# Nanobody variants against the regulatory protein Spx

The target is the regulatory protein Spx from Alphaproteobacteria: MIVVYGLKNCDSCRKALKWLAAEGLTARLVDVRAEPPTRETVAAWCRAVGWETLLNRRGTTWRGLDDAAKAEVDESRAIDLIVAHPALMKRPLIENGGRVTVGFDARVQASLGH

The starting nanobody, numbered sequentially along its chain, is: ELQLVESGGGLVQAGGSLTVSCAASGSTSSIYDMGWSRQAPGKERELVAEIVFDGGLNYADTVKGRFTISRDNAKNTLYLQMNSLKPEDTAMYYCAAYTYDSRTLVFILYWGQGTQVTVSG

Co-folded model of the target and the binder:
């Protein structure tokens, strides 16, 4: 079972879902604003891909945080930030069996198509 | 379950116009994206135009300015108006719809049977 986590109106999430459907792969979409992930779930994702990979520090949500929230981020802090602000999670995050990936480039596509 | 039925295909001379239609029935409230793809013999199916769930429109570069996609929500019918047709537009035109079931979260692609468009000259 393939699960795509992201937002329904996110272009990269939409592209991933359409690609999976065209490849004949059944996938579910979980909108992380509508169904926010638990702290335990986010912690598991951080262990799988690394918090630096998962946390989006380039977007407007990140820039809108006060300086104290952005200081000395570690794994525990990144988890708290993503739980409080799901938009800080990079999208799409794709679970395929026990494997977790972030993004939807050619490398991720190759791993899903096999 | 969603059913898609295309109509309006036919033979037209180069430079002419044609409108193809796709009537959707069944679980039409679950439609996420809807669009047209085409396939010429011996070629891969390619996206022509689509309407995404938020109303945005996308077109293949080869048809921009010549083709217009639209949807009549009251009739659950998708249209493709094709103007300035060229012989290379000759293909089987397929309606496609992606559905999303909010209960199961499953994303599913449905295809119609297709309608043939042949551009002569």
């Amino acid at each position: 079972m393939i699960v795509v986590y992201g937002l329904k109106n996110c272009d990269s999430c939409r592209k991933a879902l359409k690609w999976l459907a065209a490849e004949g792969l059944t996938a579910r979409l979980v909108d992380v604003r509508a169904e926010p992930p638990t702290r335990e779930t986010v912690a598991a994702w951080c262990r799988a891909v690394g918090w630096e990979t998962l946390l989006n520090r380039r977007g407007t949500t990140w820039r809108g945080l006060d300086d104290a929230a952005k200081a000395e981020v570690d794994e525990s802090r990144a988890i708290d930030l993503i739980v409080a602000h799901p938009a800080l999670m990079k999208r799409p995050l794709i679970e395929n069996g026990g494997r977790v990936t972030v993004g939807f480039d050619a490398r991720v596509q190759a791993s899903l198509g096999h | 379950e969603l059913q898609l039925v295309e109509s309006g295909g036919g033979l037209v001379q180069a430079g002419g116009s044609l409108t193809v239609s796709c009537a959707a029935s069944g679980s039409t409230s679950s439609i996420y994206d809807m669009g047209w793809s085409r396939q010429a013999p011996g070629k891969e199916r390619e996206l022509v135009a689509e309407i995404v769930f938020d109303g945005g429109l996308n077109y293949a570069d080869t048809v921009k300015g010549r083709f217009t996609i639209s949807r009549d929500n009251a009739k659950n019918t998708l249209y493709l108006q094709m103007n300035s047709l060229k012989p290379e537009d000759t293909a089987m035109y397929y309606c496609a719809a992606y559905t999303y079931d909010s209960r199961t979260l499953v994303f599913i692609l449905y295809w119609g049977q297709g309608t043939q468009v042949t551009v002569s000259g």

All structures and binding changes here are computed by a model that assesses predicted interfaces; none is measured.

## 1. Tyr100→Leu + Val106→Ile

In the nanobody's CDR3 loop, Tyr100 rests against Spx Lys8 and Leu29 and hydrogen-bonds to the latter's backbone, while Val106 grazes Spx Thr26, Ala27 and Arg28. What happens when they become leucine and isoleucine?

Computed binding goes up, and this design becomes the template, the base for further mutations. Leu100 keeps both packing partners without the hydrogen bond, and Ile106 remains marginal. Elsewhere, binder Tyr32 gains packing against Spx Lys8, while binder Phe53 and Leu105 lose theirs with Spx Asn9 and Arg28, respectively. The loop may settle better, but neither mutation can be credited alone.

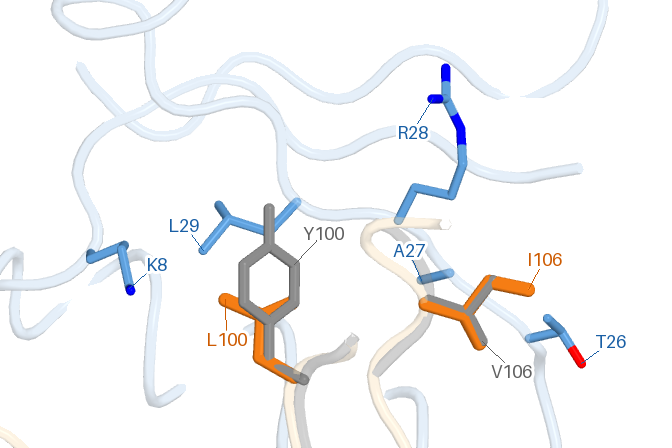
Tyr100→Leu + Val106→Ile, with old side chains in gray, new ones in orange, and Spx Lys8, Thr26, Ala27, Arg28 and Leu29 in blue. The close-ups each come from a single predicted structure, whose polar contacts are dashed; only those that persist from model to model count as bonds in the text.

## 2. Tyr98→Leu + Leu105→Pro

In CDR3, Tyr98 leans on Spx Lys18, and Leu105 meets Spx Leu29 through packing and a backbone-to-backbone hydrogen bond. How do leucine and proline fare here?

The design is predicted to bind far more weakly, so the template stays. No reliable bound structure emerges. Proline lacks a backbone NH and could disturb pairing with the target strand, though either mutation may be responsible.

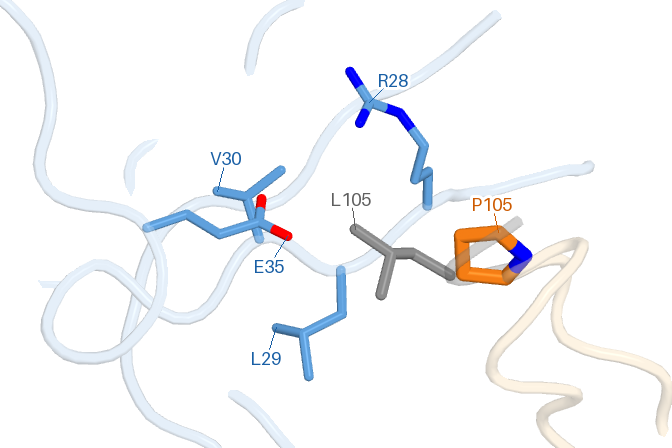
Leu105→Pro beside Spx Arg28, Leu29, Val30 and Glu35.

## 3. Leu105→Ile

What if binder Leu105, paired with Spx Leu29, changes only to its isomer isoleucine?

Computed binding goes down sharply, and leucine is retained. The model cannot place the nanobody with confidence. Isoleucine branches closer to the backbone, which may hinder the loop shape needed to meet the strand.

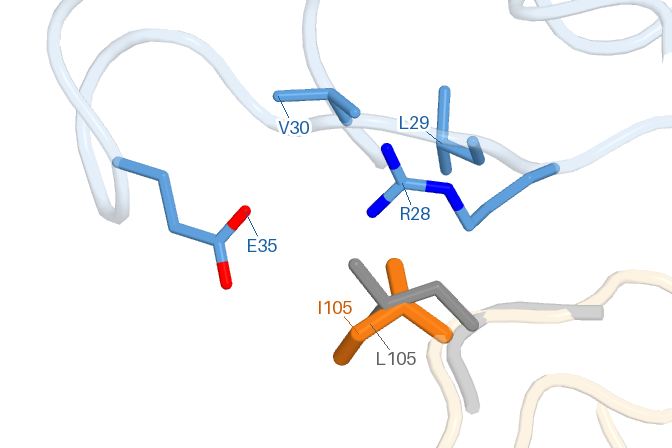
Leu105→Ile beside Spx Arg28, Leu29, Val30 and Glu35.

## 4. Leu105→Gln

Binder Leu105 offers only a nonpolar side chain where it touches Spx Leu29. What does polar glutamine do?

This design is predicted to bind more tightly and becomes the template. Gln105 preserves the backbone bond, lies against Spx Arg28, and hydrogen-bonds to Spx Arg28 and Glu35. A flexible chain ending in an amide probably suits these charged neighbours, since it can both donate and accept hydrogen bonds.

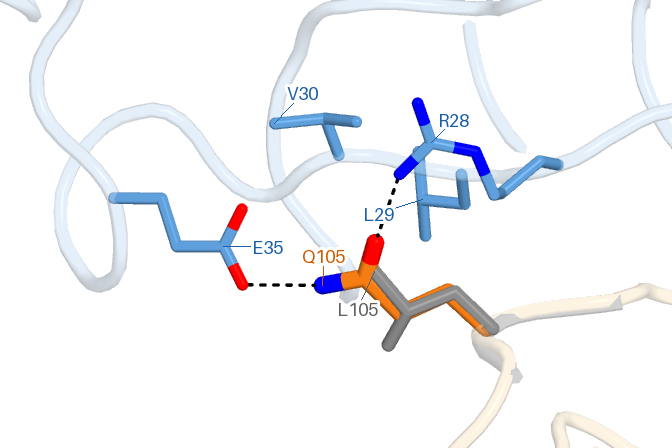
Leu105→Gln with Spx Arg28, Leu29, Val30 and Glu35.

## 5. Asp33→Asn + Leu100→Pro

Asp33 in CDR1 forms salt bridges with Spx Arg14 and Lys18, while binder Leu100 contacts Spx Lys8 and Leu29. What follows from asparagine at the first position and proline at the second?

Predicted binding is much weaker, and neither mutation is kept. The complex has no dependable geometry. Asparagine removes the charge and proline restricts the CDR3 backbone, so either could explain the loss.

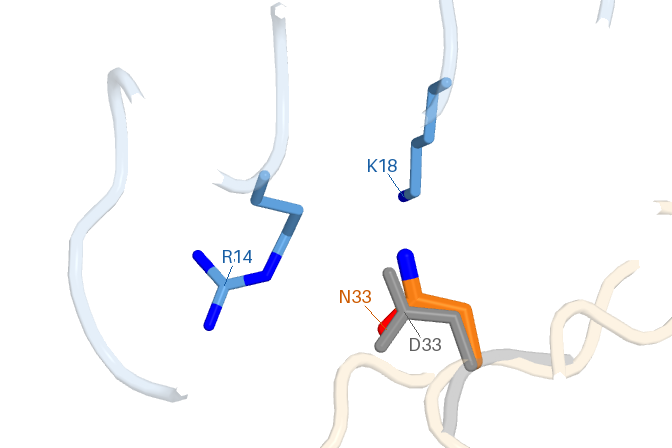
Asp33→Asn, laid onto the template's pose, near Spx Arg14 and Lys18.

## 6. Gln105→Lys

Binder Gln105 hydrogen-bonds to Spx Arg28 and Glu35. How does a positive charge compare?

Computed binding is essentially unchanged, so glutamine stays. Lys105 keeps the backbone bond to Spx Leu29 and forms a salt bridge with Spx Glu35. Binder Thr104 gains a backbone hydrogen bond to Spx Arg28, while binder Tyr32 loses contact with Spx Arg14. The gains and losses appear to balance.

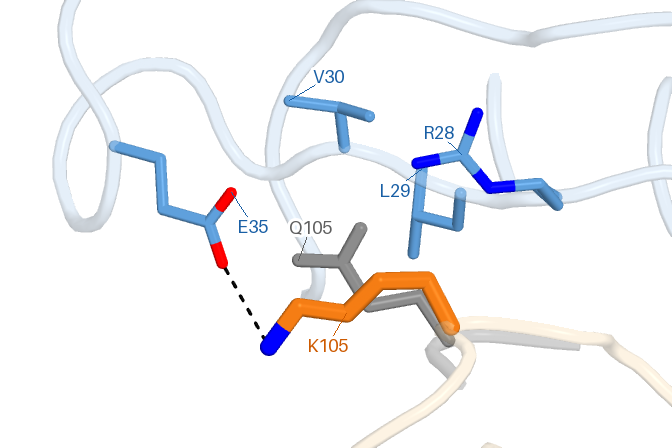
Gln105→Lys with Spx Arg28, Leu29, Val30 and Glu35.

## 7. Tyr32→Asn

Tyr32 in CDR1 lies against Spx Lys8 and Arg14 and hydrogen-bonds to that lysine's backbone. What is the effect of the smaller asparagine?

The nanobody is predicted to bind far more weakly, and the template is unchanged. Asn32 only brushes Spx Arg14, binder Phe53 shifts from Spx Lys8 to Arg14, and binder Gln105 loses its side-chain hydrogen bonds. Asparagine seems too short to replace the ring and has no charge to compensate.

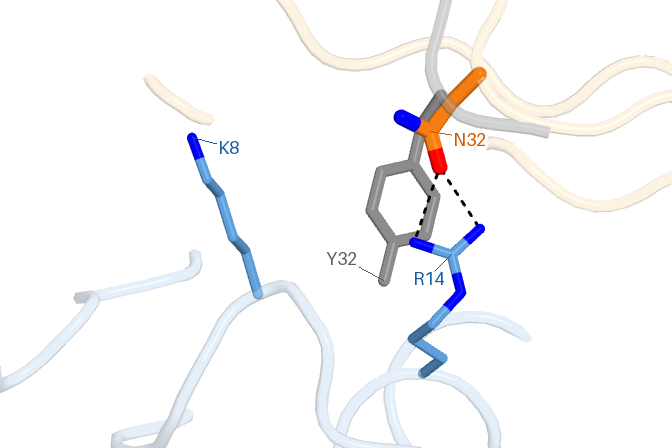
Tyr32→Asn near Spx Lys8 and Arg14.

## 8. Phe107→Asp

Phe107 in CDR3 covers Leu17, Lys18 and Ala21 on a target helix and pairs its backbone with Spx Ala27. How does aspartate fare beside that lysine?

Computed binding falls steeply, so the mutation is dropped. No trustworthy placement is found. Despite the nearby positive charge, this patch is largely nonpolar, and burying a carboxylate there is probably costly.

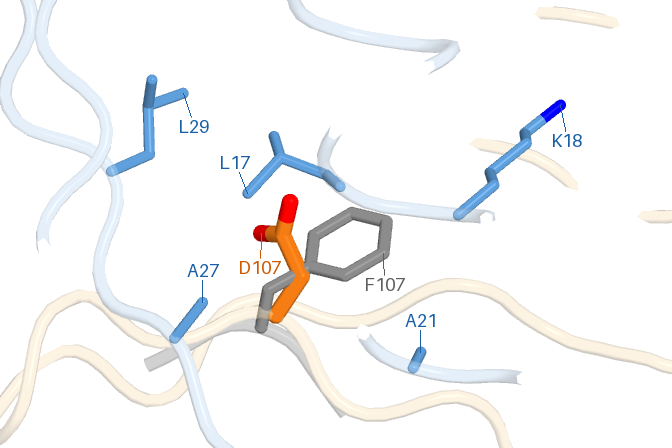
Phe107→Asp, laid onto the template's pose, among Spx Leu17, Lys18, Ala21, Ala27 and Leu29.

## 9. Phe53→Thr

Phe53 in CDR2 rests on Spx Lys8. What happens when threonine replaces the ring?

The design is predicted to bind more tightly and takes over as the template. Thr53 only skims Spx Lys8, Asn9 and Arg14. The ring appears dispensable, but the contacts do not explain the gain.

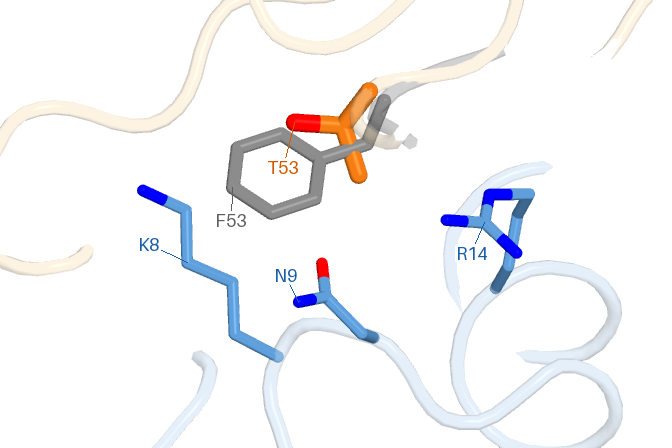
Phe53→Thr near Spx Lys8, Asn9 and Arg14.

## 10. Thr53→Phe + Phe107→Met

Binder Thr53 hardly reaches the target, while Phe107 spans Spx Leu17, Lys18 and Ala21 and bonds to the Spx Ala27 backbone. What comes of restoring Phe53 and introducing Met107?

Computed binding goes up, making this the template. Phe53 again touches Spx Lys8, and Met107 contacts Spx Leu17 and Lys18 without the backbone bond. Binder Tyr98, Gln105 and Ile106 gain packing against Spx Ala21, Leu29 and Thr26, respectively. Meanwhile, binder Leu100 leaves Spx Leu29, and Gln105 loses its side-chain hydrogen bonds.

Only Met107 distinguishes this sequence from design 4, which it outranks, so methionine earns the credit. Its flexibility may let neighbouring residues settle closer.

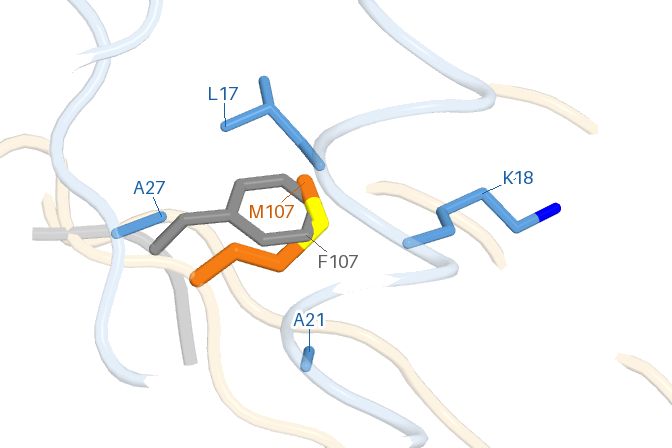
Phe107→Met with Spx Leu17, Lys18, Ala21 and Ala27.

## 11. Thr104→Glu + Met107→Phe

In CDR3, Thr104 grazes Spx Arg28, and Met107 sits on Spx Leu17 and Lys18. How do glutamate and phenylalanine compare?

Predicted binding is far weaker, and the template stands. Phe107 recovers its earlier contacts, but Glu104 forms no salt bridge. Binder Leu100 regains Spx Leu29, while binder Gln105 and Ile106 lose packing along Spx Thr26, Arg28 and Leu29. Losing methionine probably contributes; glutamate's share is uncertain.

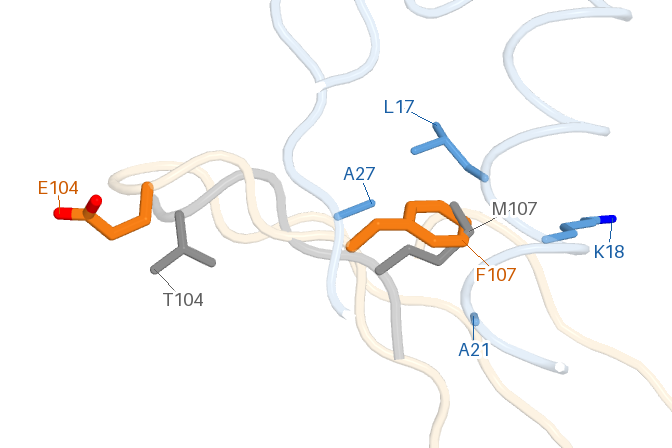
Thr104→Glu + Met107→Phe, with Spx Leu17, Lys18, Ala21 and Ala27.

## 12. Ile108→Lys

Ile108 in CDR3 makes glancing contact with Spx Ala21. What does lysine change?

Computed binding holds about level, and isoleucine stays. Lys108 is just as peripheral, so its charge can presumably remain in water.

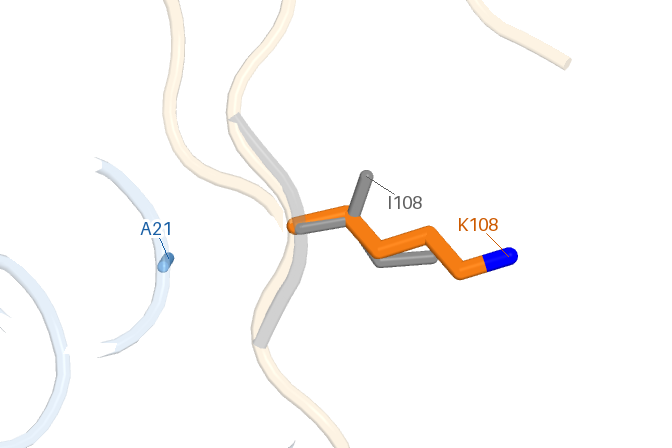
Ile108→Lys near Spx Ala21.

## 13. Tyr32→Glu

Binder Tyr32 contacts Spx Lys8 and Arg14 and bonds to the lysine's backbone. What happens with an acidic side chain?

Predicted binding is about the same, and the template keeps tyrosine. Glu32 forms a salt bridge with Spx Arg14, and binder Phe53 moves from Spx Lys8 to Arg14. Charge pairing, unavailable to asparagine, plausibly offsets the lost ring.

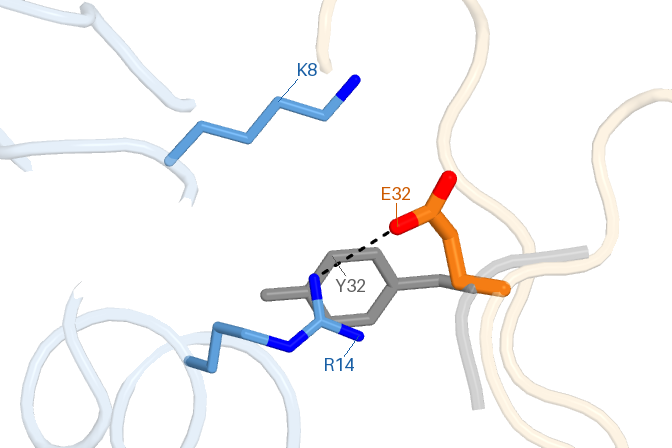
Tyr32→Glu near Spx Lys8 and Arg14.

## 14. Asp33→Gln

Binder Asp33 sits against Spx Lys18 in a salt bridge. How does longer, neutral glutamine fare?

Computed binding goes down greatly, so aspartate remains. The bound arrangement becomes uncertain. Together with design 5, this suggests that the negative charge matters, although added length may also hurt.

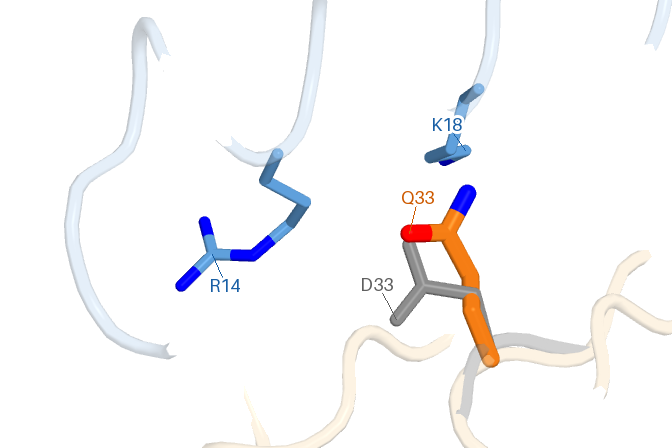
Asp33→Gln, laid onto the template's pose, near Spx Arg14 and Lys18.

## 15. Tyr98→Lys + Ile106→Gly

Binder Tyr98 covers Spx Lys18 and Ala21, and binder Ile106 lies along Spx Thr26 and Arg28. What results from lysine and glycine?

The design is predicted to bind much more weakly and is set aside. It yields no convincing complex. Lys98 may repel Spx Lys18, while glycine removes a side chain and may loosen the loop; their effects cannot be separated.

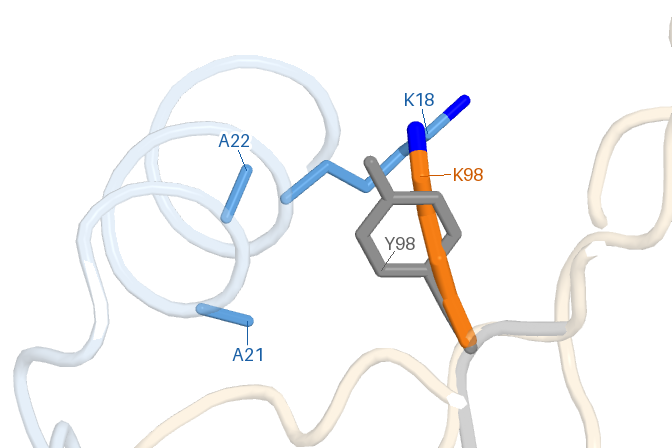
Tyr98→Lys, laid onto the template's pose, near Spx Lys18, Ala21 and Ala22.

## 16. Glu50→Gln + Asp54→Gln

In CDR2, Glu50 forms a salt bridge with Spx Lys18, whereas Asp54 scarcely meets Spx Arg14. What if both become glutamine?

Computed binding drops a long way, and both acids stay. Gln50 only grazes Spx Lys18, and Gln54 brushes Spx Asn9. The lost salt bridge is a plausible cause, though the paired mutations leave this unproven.

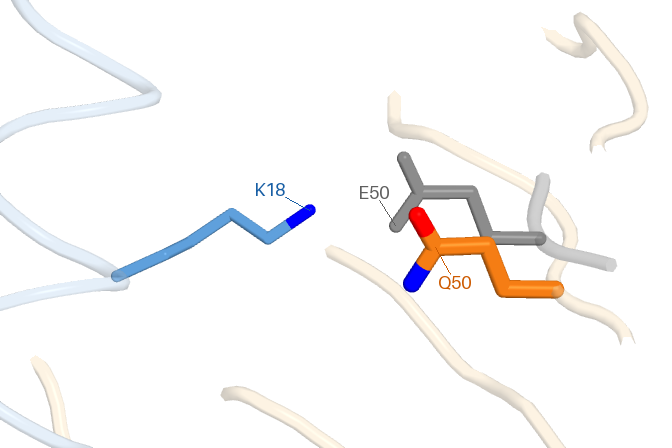
Glu50→Gln beside Spx Lys18.

## 17. Tyr32→Gly

What happens when binder Tyr32, which engages Spx Lys8 and Arg14, loses its side chain altogether?

This design is predicted to bind more weakly and is not kept. Gly32 has no lasting target contact. Binder Phe53 and Leu100 both lose Spx Lys8, with Phe53 turning to Spx Arg14. As with asparagine, nothing seems to compensate for the ring, though the contacts do not clearly show why glycine costs less.

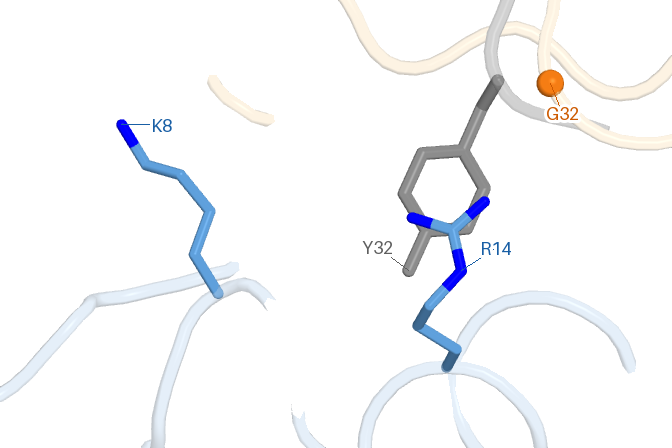
Tyr32→Gly near Spx Lys8 and Arg14.

## 18. Tyr98→Leu

Binder Tyr98 lies across Lys18 and Ala21 of the target helix. What does leucine do on its own?

Computed binding goes down heavily, and tyrosine stays. The model finds no secure placement. A broad aromatic ring probably covers this surface in a way leucine cannot. This mutation alone could account for design 2, leaving proline's effect there unknown.

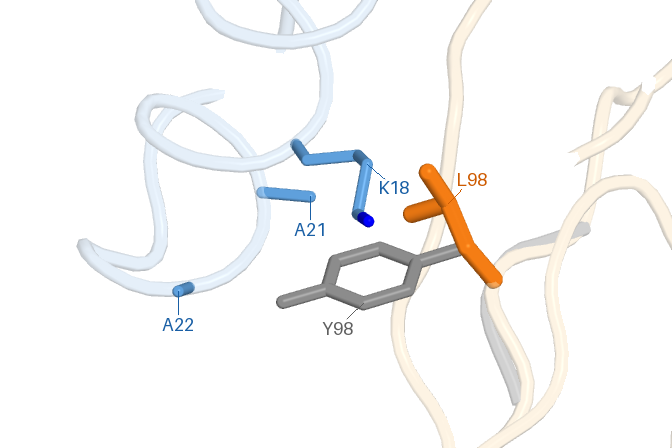
Tyr98→Leu, laid onto the template's pose, near Spx Lys18, Ala21 and Ala22.

## What the predictions favor

Design 10 is the best overall and is predicted to bind far more tightly than the start. It carries Tyr100→Leu + Leu105→Gln + Val106→Ile + Phe107→Met.

Its sequence is: ELQLVESGGGLVQAGGSLTVSCAASGSTSSIYDMGWSRQAPGKERELVAEIVFDGGLNYADTVKGRFTISRDNAKNTLYLQMNSLKPEDTAMYYCAAYTLDSRTQIMILYWGQGTQVTVSG

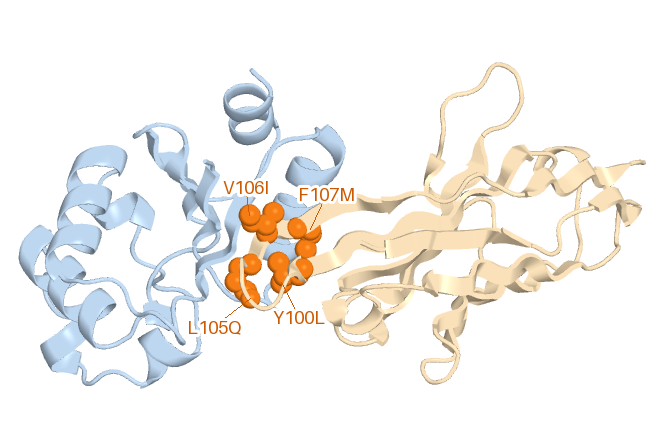
The final complex, with Spx in pale blue, the nanobody in pale orange, and side chains that differ from the start as orange spheres.

The predictions favor a binder that surrounds Spx Lys18, with acidic Asp33 and Glu50 meeting its charge and aromatic Tyr98 and flexible, nonpolar Met107 covering the helix. Along the target strand, they favor backbone pairing between binder position 105 and Spx Leu29, with a long polar side chain such as glutamine or lysine. Nonpolar Leu100 and Ile106 supply flanking contacts, though their benefit is seen only as a pair.

Near Spx Lys8 and Arg14, binder position 32 does best with tyrosine's ring or glutamate's charge. Binder position 53 does not appear to need a ring, and position 108 tolerates lysine.

The predictions argue against neutralizing the acids around Spx Lys18, and against leucine at binder position 98, aspartate at 107, isoleucine at 105 and small neutral residues at 32. Proline and glycine in CDR3 also warrant caution, although each appears only alongside another suspect mutation.